# Minibinder variants against a bacterial SnoaL-like domain-containing protein

Target sequence: MNANEELIQKFYTAFQNKDGQTMVSLYHPEIQFEDPAFGKLTGKEAGAMWLMLLERSQNLTIRFSNIKANDTEGSANWEADYSFSKTGRLVQNKIQAKFTFKDGKIIQHKDQFSMWKWLGMAMGPIGYLLGWWPALGNKVKKEAITGLQLYMKRKRM

Starting 72-residue binder: QFFTDEEKEEIFEEALSAKFFGGFVYPEEDEDISDLSDEDKEITKEYHRNKRKLVKDLKKELKEFEKEIAAQ

All structures and outcomes here were computed, and none was measured.

The binder lay against the target with two helices and their connecting loop. Helix 1 covered a hydrophobic patch around target Met123, Ile126, Trp133 and Leu136. The loop reached target Met52, Leu53 and Tyr82, while helix 2 followed the target from Trp133 to Arg156. Each mutant was made from the running best, initially this design, and all replacements were in the binder.

## 1. Val25Tyr/Glu46Val

Val25 in the loop had touched target Met52, and Glu46 in helix 2 had touched target Leu150. The mutant was predicted to bind far more weakly. It could not be placed reliably, leaving the cause unclear, though tyrosine may have crowded the loop.

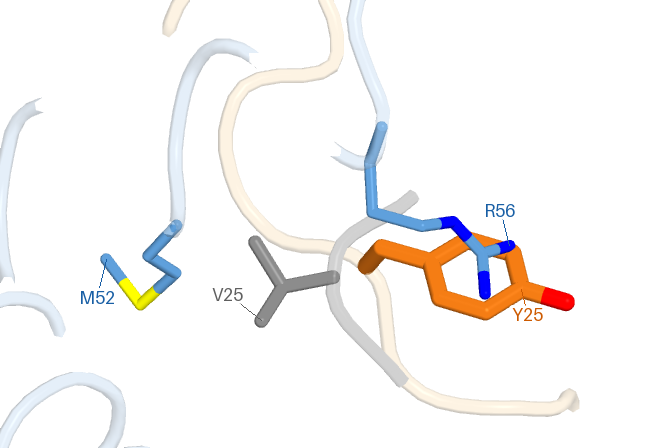
Val25Tyr overlaid on the earlier pose, with the old side chain gray, the new one orange, and target Met52 and Arg56 blue. The close-ups each come from a single predicted structure, whose polar contacts are dashed; the description keeps to bonds found in a majority of the models.

## 2. Phe20Val/Ile43Asp

Loop residue Phe20 had rested on target Leu53 and Ala144, and helix 2 residue Ile43 on target Leu150, Lys153 and Arg154. Predicted binding was much worse. No dependable pose emerged, plausibly because both replacements removed hydrophobic surface.

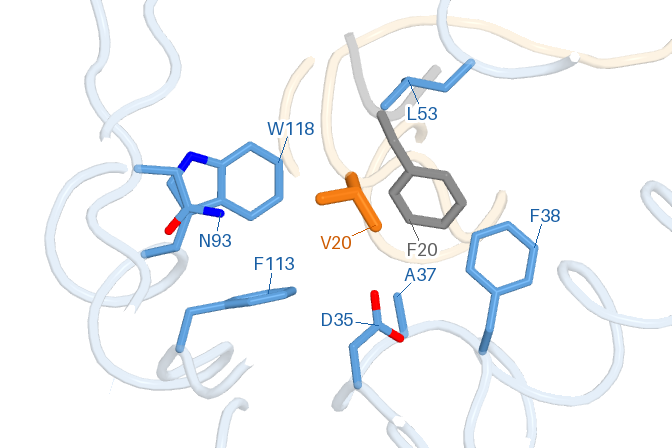
Phe20Val near target Phe38, Leu53 and Trp118.

## 3. Phe20Trp/Tyr26Phe

In the loop, Phe20 had met target Leu53 and Ala144, while Tyr26 had hydrogen-bonded to the target backbone at Gly147 and Tyr151. The pair was predicted to be deleterious. The binder shifted, putting Trp20 against target Trp118 and Phe26 against target Leu150, and Leu16 and Phe21 lost some packing. The larger ring or the missing hydroxyl could have been responsible.

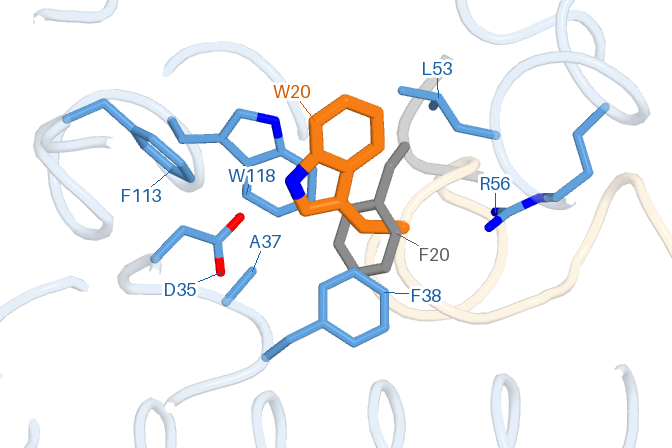
Phe20Trp near target Phe38, Leu53 and Trp118.

## 4. Phe12Trp/Leu54Phe

Phe12 in helix 1 had contacted target Trp133 and Leu136, and Leu54 in helix 2 had lain against target Lys139, Lys142 and Glu143. Much weaker binding was predicted. The complex was poorly defined, perhaps because one or both larger side chains did not fit.

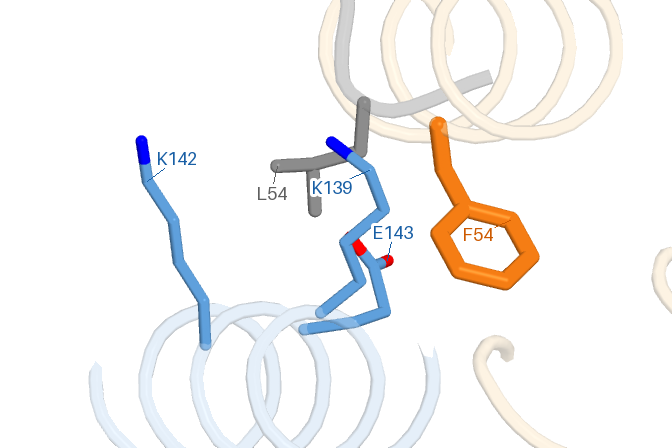
Leu54Phe beside target Lys139, Lys142 and Glu143.

## 5. Ile11Tyr/Leu54Asp

Ile11 in helix 1 had touched target Ile126, and Leu54 the target's Lys139, Lys142 and Glu143. The combination was predicted to be neutral and was not kept. Tyr11 spread onto target Met123, Gly127, Leu130 and Leu136, and Asp54 formed salt bridges with both lysines. Repulsion from target Glu143 and contacts lost elsewhere may have offset these gains.

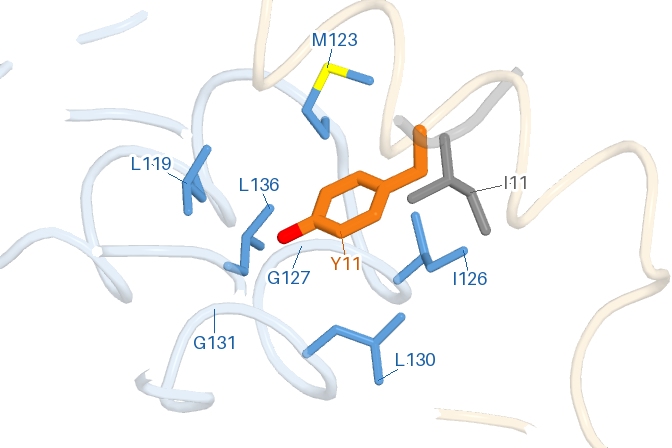
Ile11Tyr among target Met123, Ile126, Leu130 and Leu136.

## 6. Lys19Tyr/Leu62Ile

Lys19 in the loop had grazed target Tyr82, and Leu62 in helix 2 had leaned on target Trp133. This mutant was predicted to bind far worse. Its placement was too uncertain for contacts to explain why.

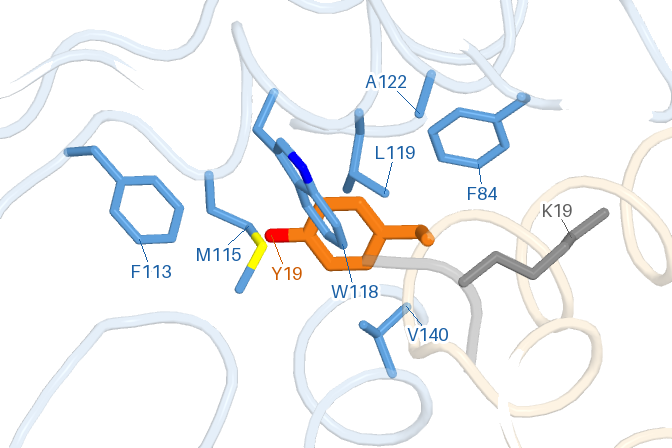
Lys19Tyr overlaid on the earlier pose near target Met115, Trp118 and Val140.

## 7. Glu14Phe/Phe21Leu

Glu14 in helix 1 had brushed target Thr87, Arg89, Ala122 and Met123. Phe21 in the loop had nestled among target Phe15, Leu53, Leu60 and Tyr82. The replacements were predicted to be strongly deleterious. No reliable complex resulted; leucine may have underfilled that hydrophobic pocket, although Phe14 could also have contributed.

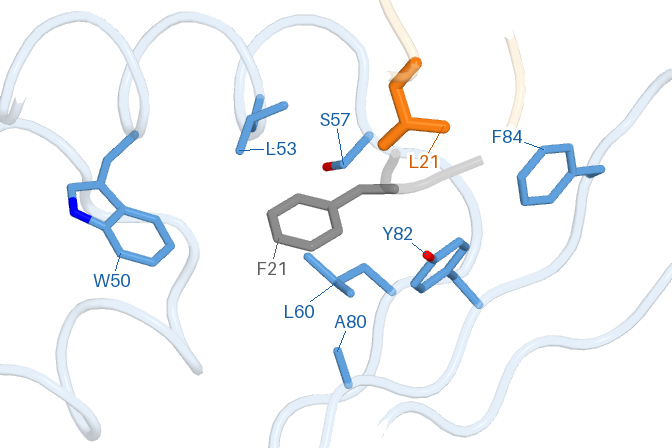
Phe21Leu overlaid on the earlier pose near target Leu53, Leu60 and Tyr82.

## 8. Glu14Asp/Leu16Ser

Within helix 1, Glu14 had made glancing contacts around target Thr87, while Leu16 had sat against target Lys139, Val140 and Glu143. Predicted binding weakened sharply. The pose was unresolved, possibly because small, polar serine could not reproduce leucine's packing.

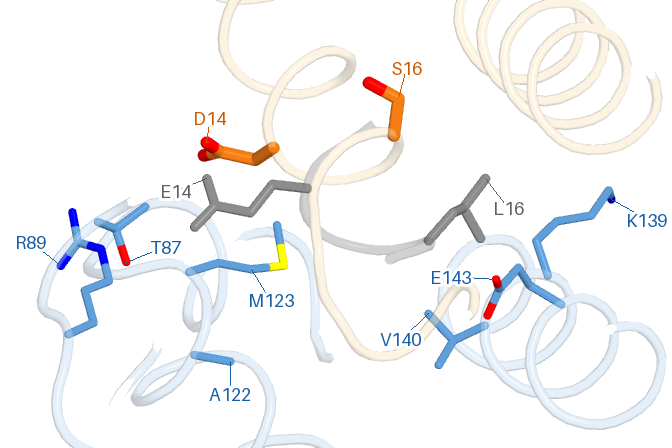
Glu14Asp/Leu16Ser overlaid on the earlier pose near target Thr87, Arg89, Val140 and Glu143.

## 9. Leu16Ala/Tyr26Val

Leu16 had covered target Val140 and its neighbours, and Tyr26 had bonded to the target backbone. The mutant was predicted to bind much more weakly. It had no trustworthy placement, and either shortened side chain might have left a gap.

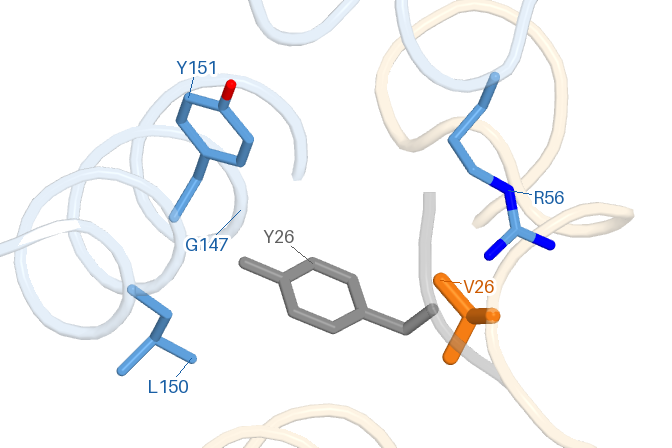
Tyr26Val overlaid on the earlier pose near target Gly147, Leu150 and Tyr151.

## 10. Gly23Gln/Leu54Trp

Gly23 in the loop had skimmed target Arg56 and Gln58, and Leu54 had met target Lys139, Lys142 and Glu143. Far worse binding was predicted. With no clear pose, lost glycine flexibility and crowding by tryptophan both remained possible causes.

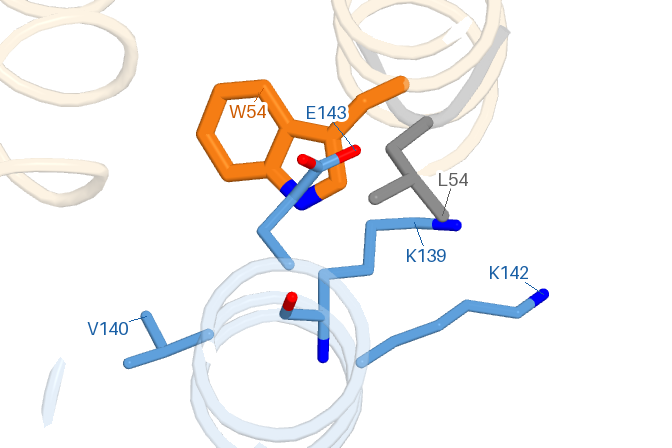
Leu54Trp beside target Lys139, Lys142 and Glu143.

## 11. Val25Pro/Asp40Leu

Val25 had touched target Met52, and Asp40 in helix 2 had touched target Arg154. This mutant was predicted to bind more tightly and became the running best.

Pro25 retained the Met52 contact, and its backbone hydrogen-bonded to target Arg154, against which Leu40 and Tyr26 also rested. One Tyr26 hydrogen bond moved from target Gly147 to Leu150, and Glu28 lost its salt bridge to target Lys86. Proline may have steadied the loop while leucine suited the arginine's aliphatic stem, but their effects were not separated.

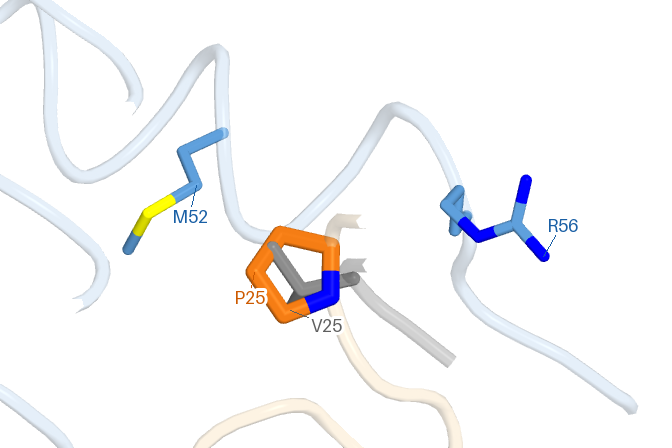
Val25Pro beside target Met52 and Arg56.

## 12. Phe24Pro/Asp57Glu

The backbone of loop residue Phe24 had hydrogen-bonded to target Arg56, and Asp57 in helix 2 had contacted target Lys139. The pair was predicted to be highly deleterious. Pro24 kept the bond and Glu57 formed a salt bridge with the lysine, but the binder lost contacts at target Thr87, Leu130 and Trp133. Consecutive prolines may have strained the loop and displaced helix 1.

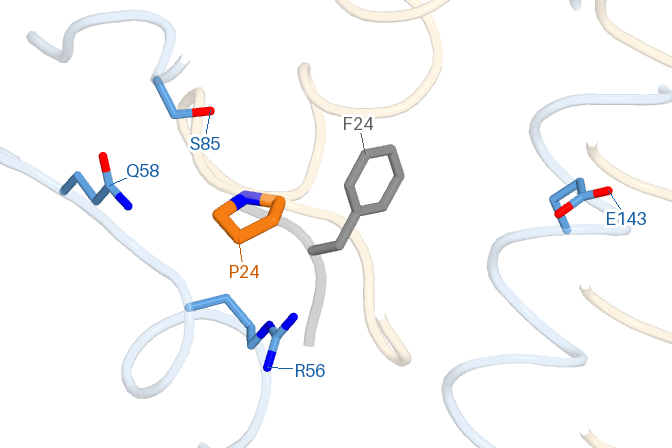
Phe24Pro near target Arg56 and Gln58.

## 13. Ala18Met/Lys19Gln

Ala18 in helix 1 had touched target Trp118 and bonded through its backbone to target Tyr82. In the running best, Lys19 had formed a salt bridge with target Asp35 and met Ala37, Phe38 and Trp118. Predicted binding was essentially unchanged, so neither replacement was retained. Met18 added packing around target Phe84 and Leu119, perhaps balancing the salt bridge that Gln19 lacked.

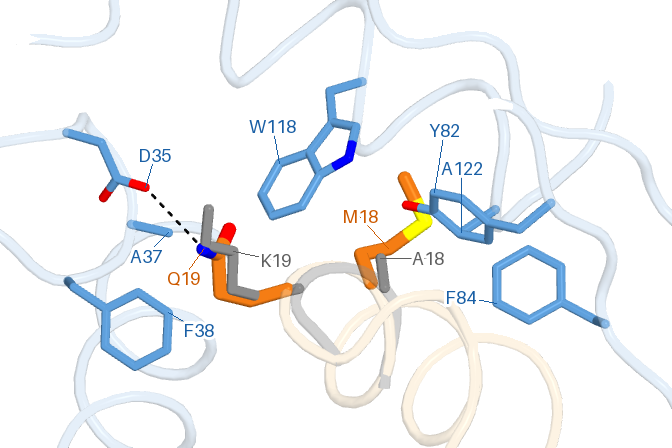
Ala18Met/Lys19Gln near target Asp35, Phe38, Phe84 and Trp118.

## 14. Glu14Tyr/Tyr26Trp

Glu14 had by now engaged target Phe84, with a hydrogen bond to Thr87 and a salt bridge to Arg89. Tyr26 had bonded to the target backbone at Leu150 and Tyr151. The mutant was predicted to bind much worse. Tyr14 lay on target Thr87 and Met123, and Trp26 on Leu150, Tyr151 and Arg154, but the polar links were gone. Lost charge at position 14 or added bulk could explain the result.

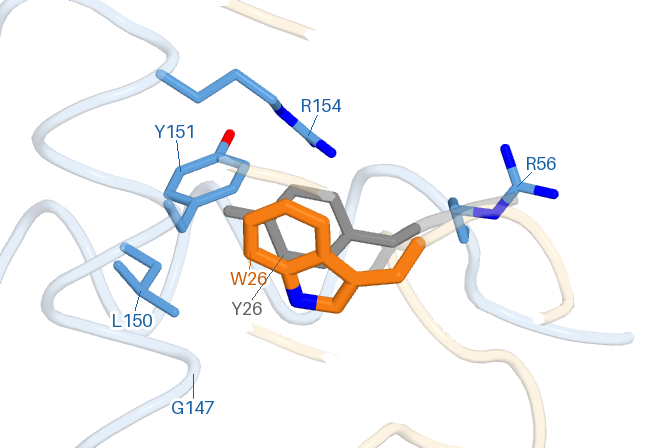
Tyr26Trp beside target Leu150, Tyr151 and Arg154.

## 15. Lys19Met/Ile43Asp

Lys19 had paired with target Asp35, and Ile43 had contacted target Leu150, Lys153 and Arg154. The predicted effect was neutral, and the running best stood. Met19 exchanged the salt bridge for packing with target Met115, Val140 and Ala144, while Asp43 gained one with target Arg154. Gains and losses apparently cancelled. Tolerance of Asp43 here pointed toward Phe20Val as the problem in mutant 2, though the backgrounds differed.

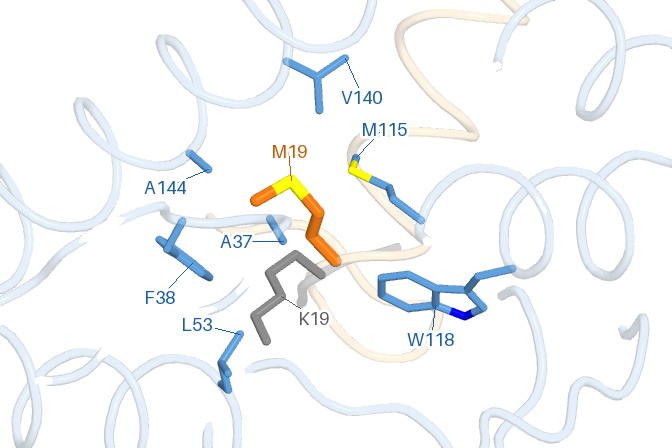
Lys19Met among target Phe38, Met115, Val140 and Ala144.

## 16. Lys19Pro/Tyr26Phe

Lys19 had reached target Asp35 past Phe38 and Trp118, and Tyr26 had bonded to the target backbone. Tighter binding was predicted, making this the running best.

Pro19 sat among target Phe38, Trp118, Val140 and Ala144, and Phe26 against target Leu150, Tyr151 and Arg154. Phe20 gained contact with target Phe38, and Glu28 regained its salt bridge to target Lys86. Nonpolar packing and a stiffer loop may have outweighed the lost polar bonds. This also cast suspicion on Phe20Trp in mutant 3, without isolating it.

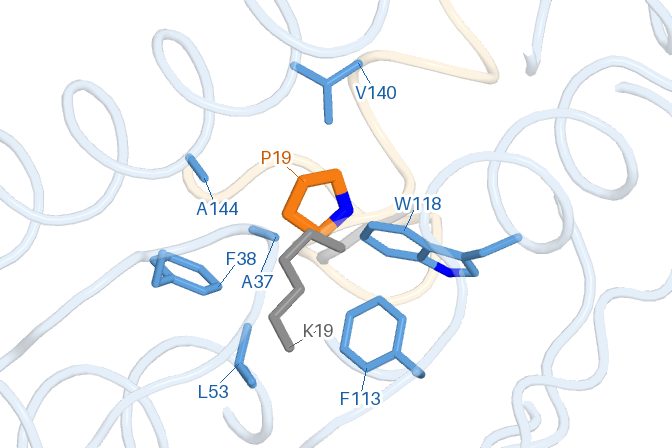
Lys19Pro among target Phe38, Trp118, Val140 and Ala144.

## 17. Glu14Asp/Phe65Leu

Glu14 had engaged target Phe84, Thr87 and Arg89, whereas Phe65 in helix 2 had no consistent target contact. The pair was predicted to be beneficial and was carried forward.

Asp14 preserved the hydrogen bond and salt bridge while adding packing against target Thr87, and Leu65 reached target Trp133. Either could have helped. The result suggested that Leu16Ser had been the main liability in mutant 8, albeit in a different background.

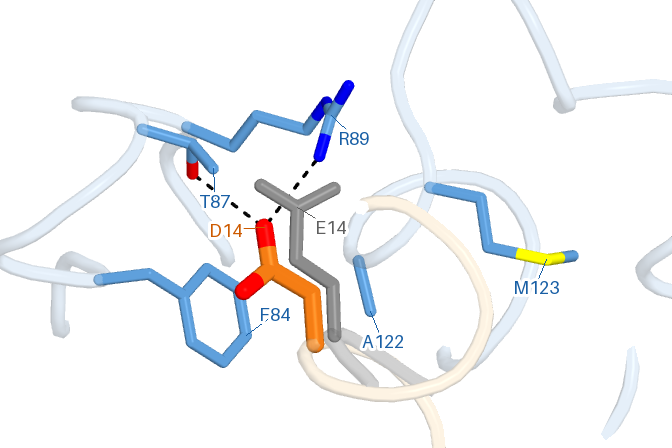
Glu14Asp beside target Phe84, Thr87 and Arg89.

## What the target wants from a binder

Mutant 17 was the overall best. It carried Glu14Asp/Lys19Pro/Val25Pro/Tyr26Phe/Asp40Leu/Phe65Leu and was predicted to bind far more tightly than the start, with a confidently modelled interface.

Final sequence: QFFTDEEKEEIFEDALSAPFFGGFPFPEEDEDISDLSDELKEITKEYHRNKRKLVKDLKKELKELEKEIAAQ

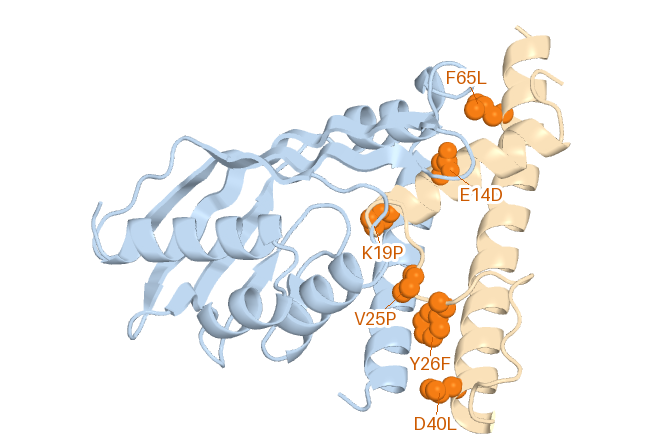
The final complex, with the target pale blue, the binder pale orange and side chains differing from the start as orange spheres.

Because replacements came in pairs, preferences at single positions are inferences. In the binder's loop, the predictions favored Phe20 against target Phe38 and Met52, Phe21 in the pocket lined by target Phe15, Leu53, Leu60 and Tyr82, and Phe26 against target Leu150 and Tyr151, supported by prolines at 19 and 25.

On helix 1, they favored hydrophobic residues at 11, 12, 15 and 16, with an acid at 14 facing target Thr87 and Arg89. On helix 2, the favored design set Leu40 against target Arg154, hydrogen-bonded Tyr47 to target Glu143, and gathered leucines 58, 62 and 65 around target Trp133.

The predictions disfavored mutants that shrank binder Leu16 or Phe21, resized Phe20, put valine or tryptophan at 26, introduced proline at 24, or placed aromatic rings at 14 or 54.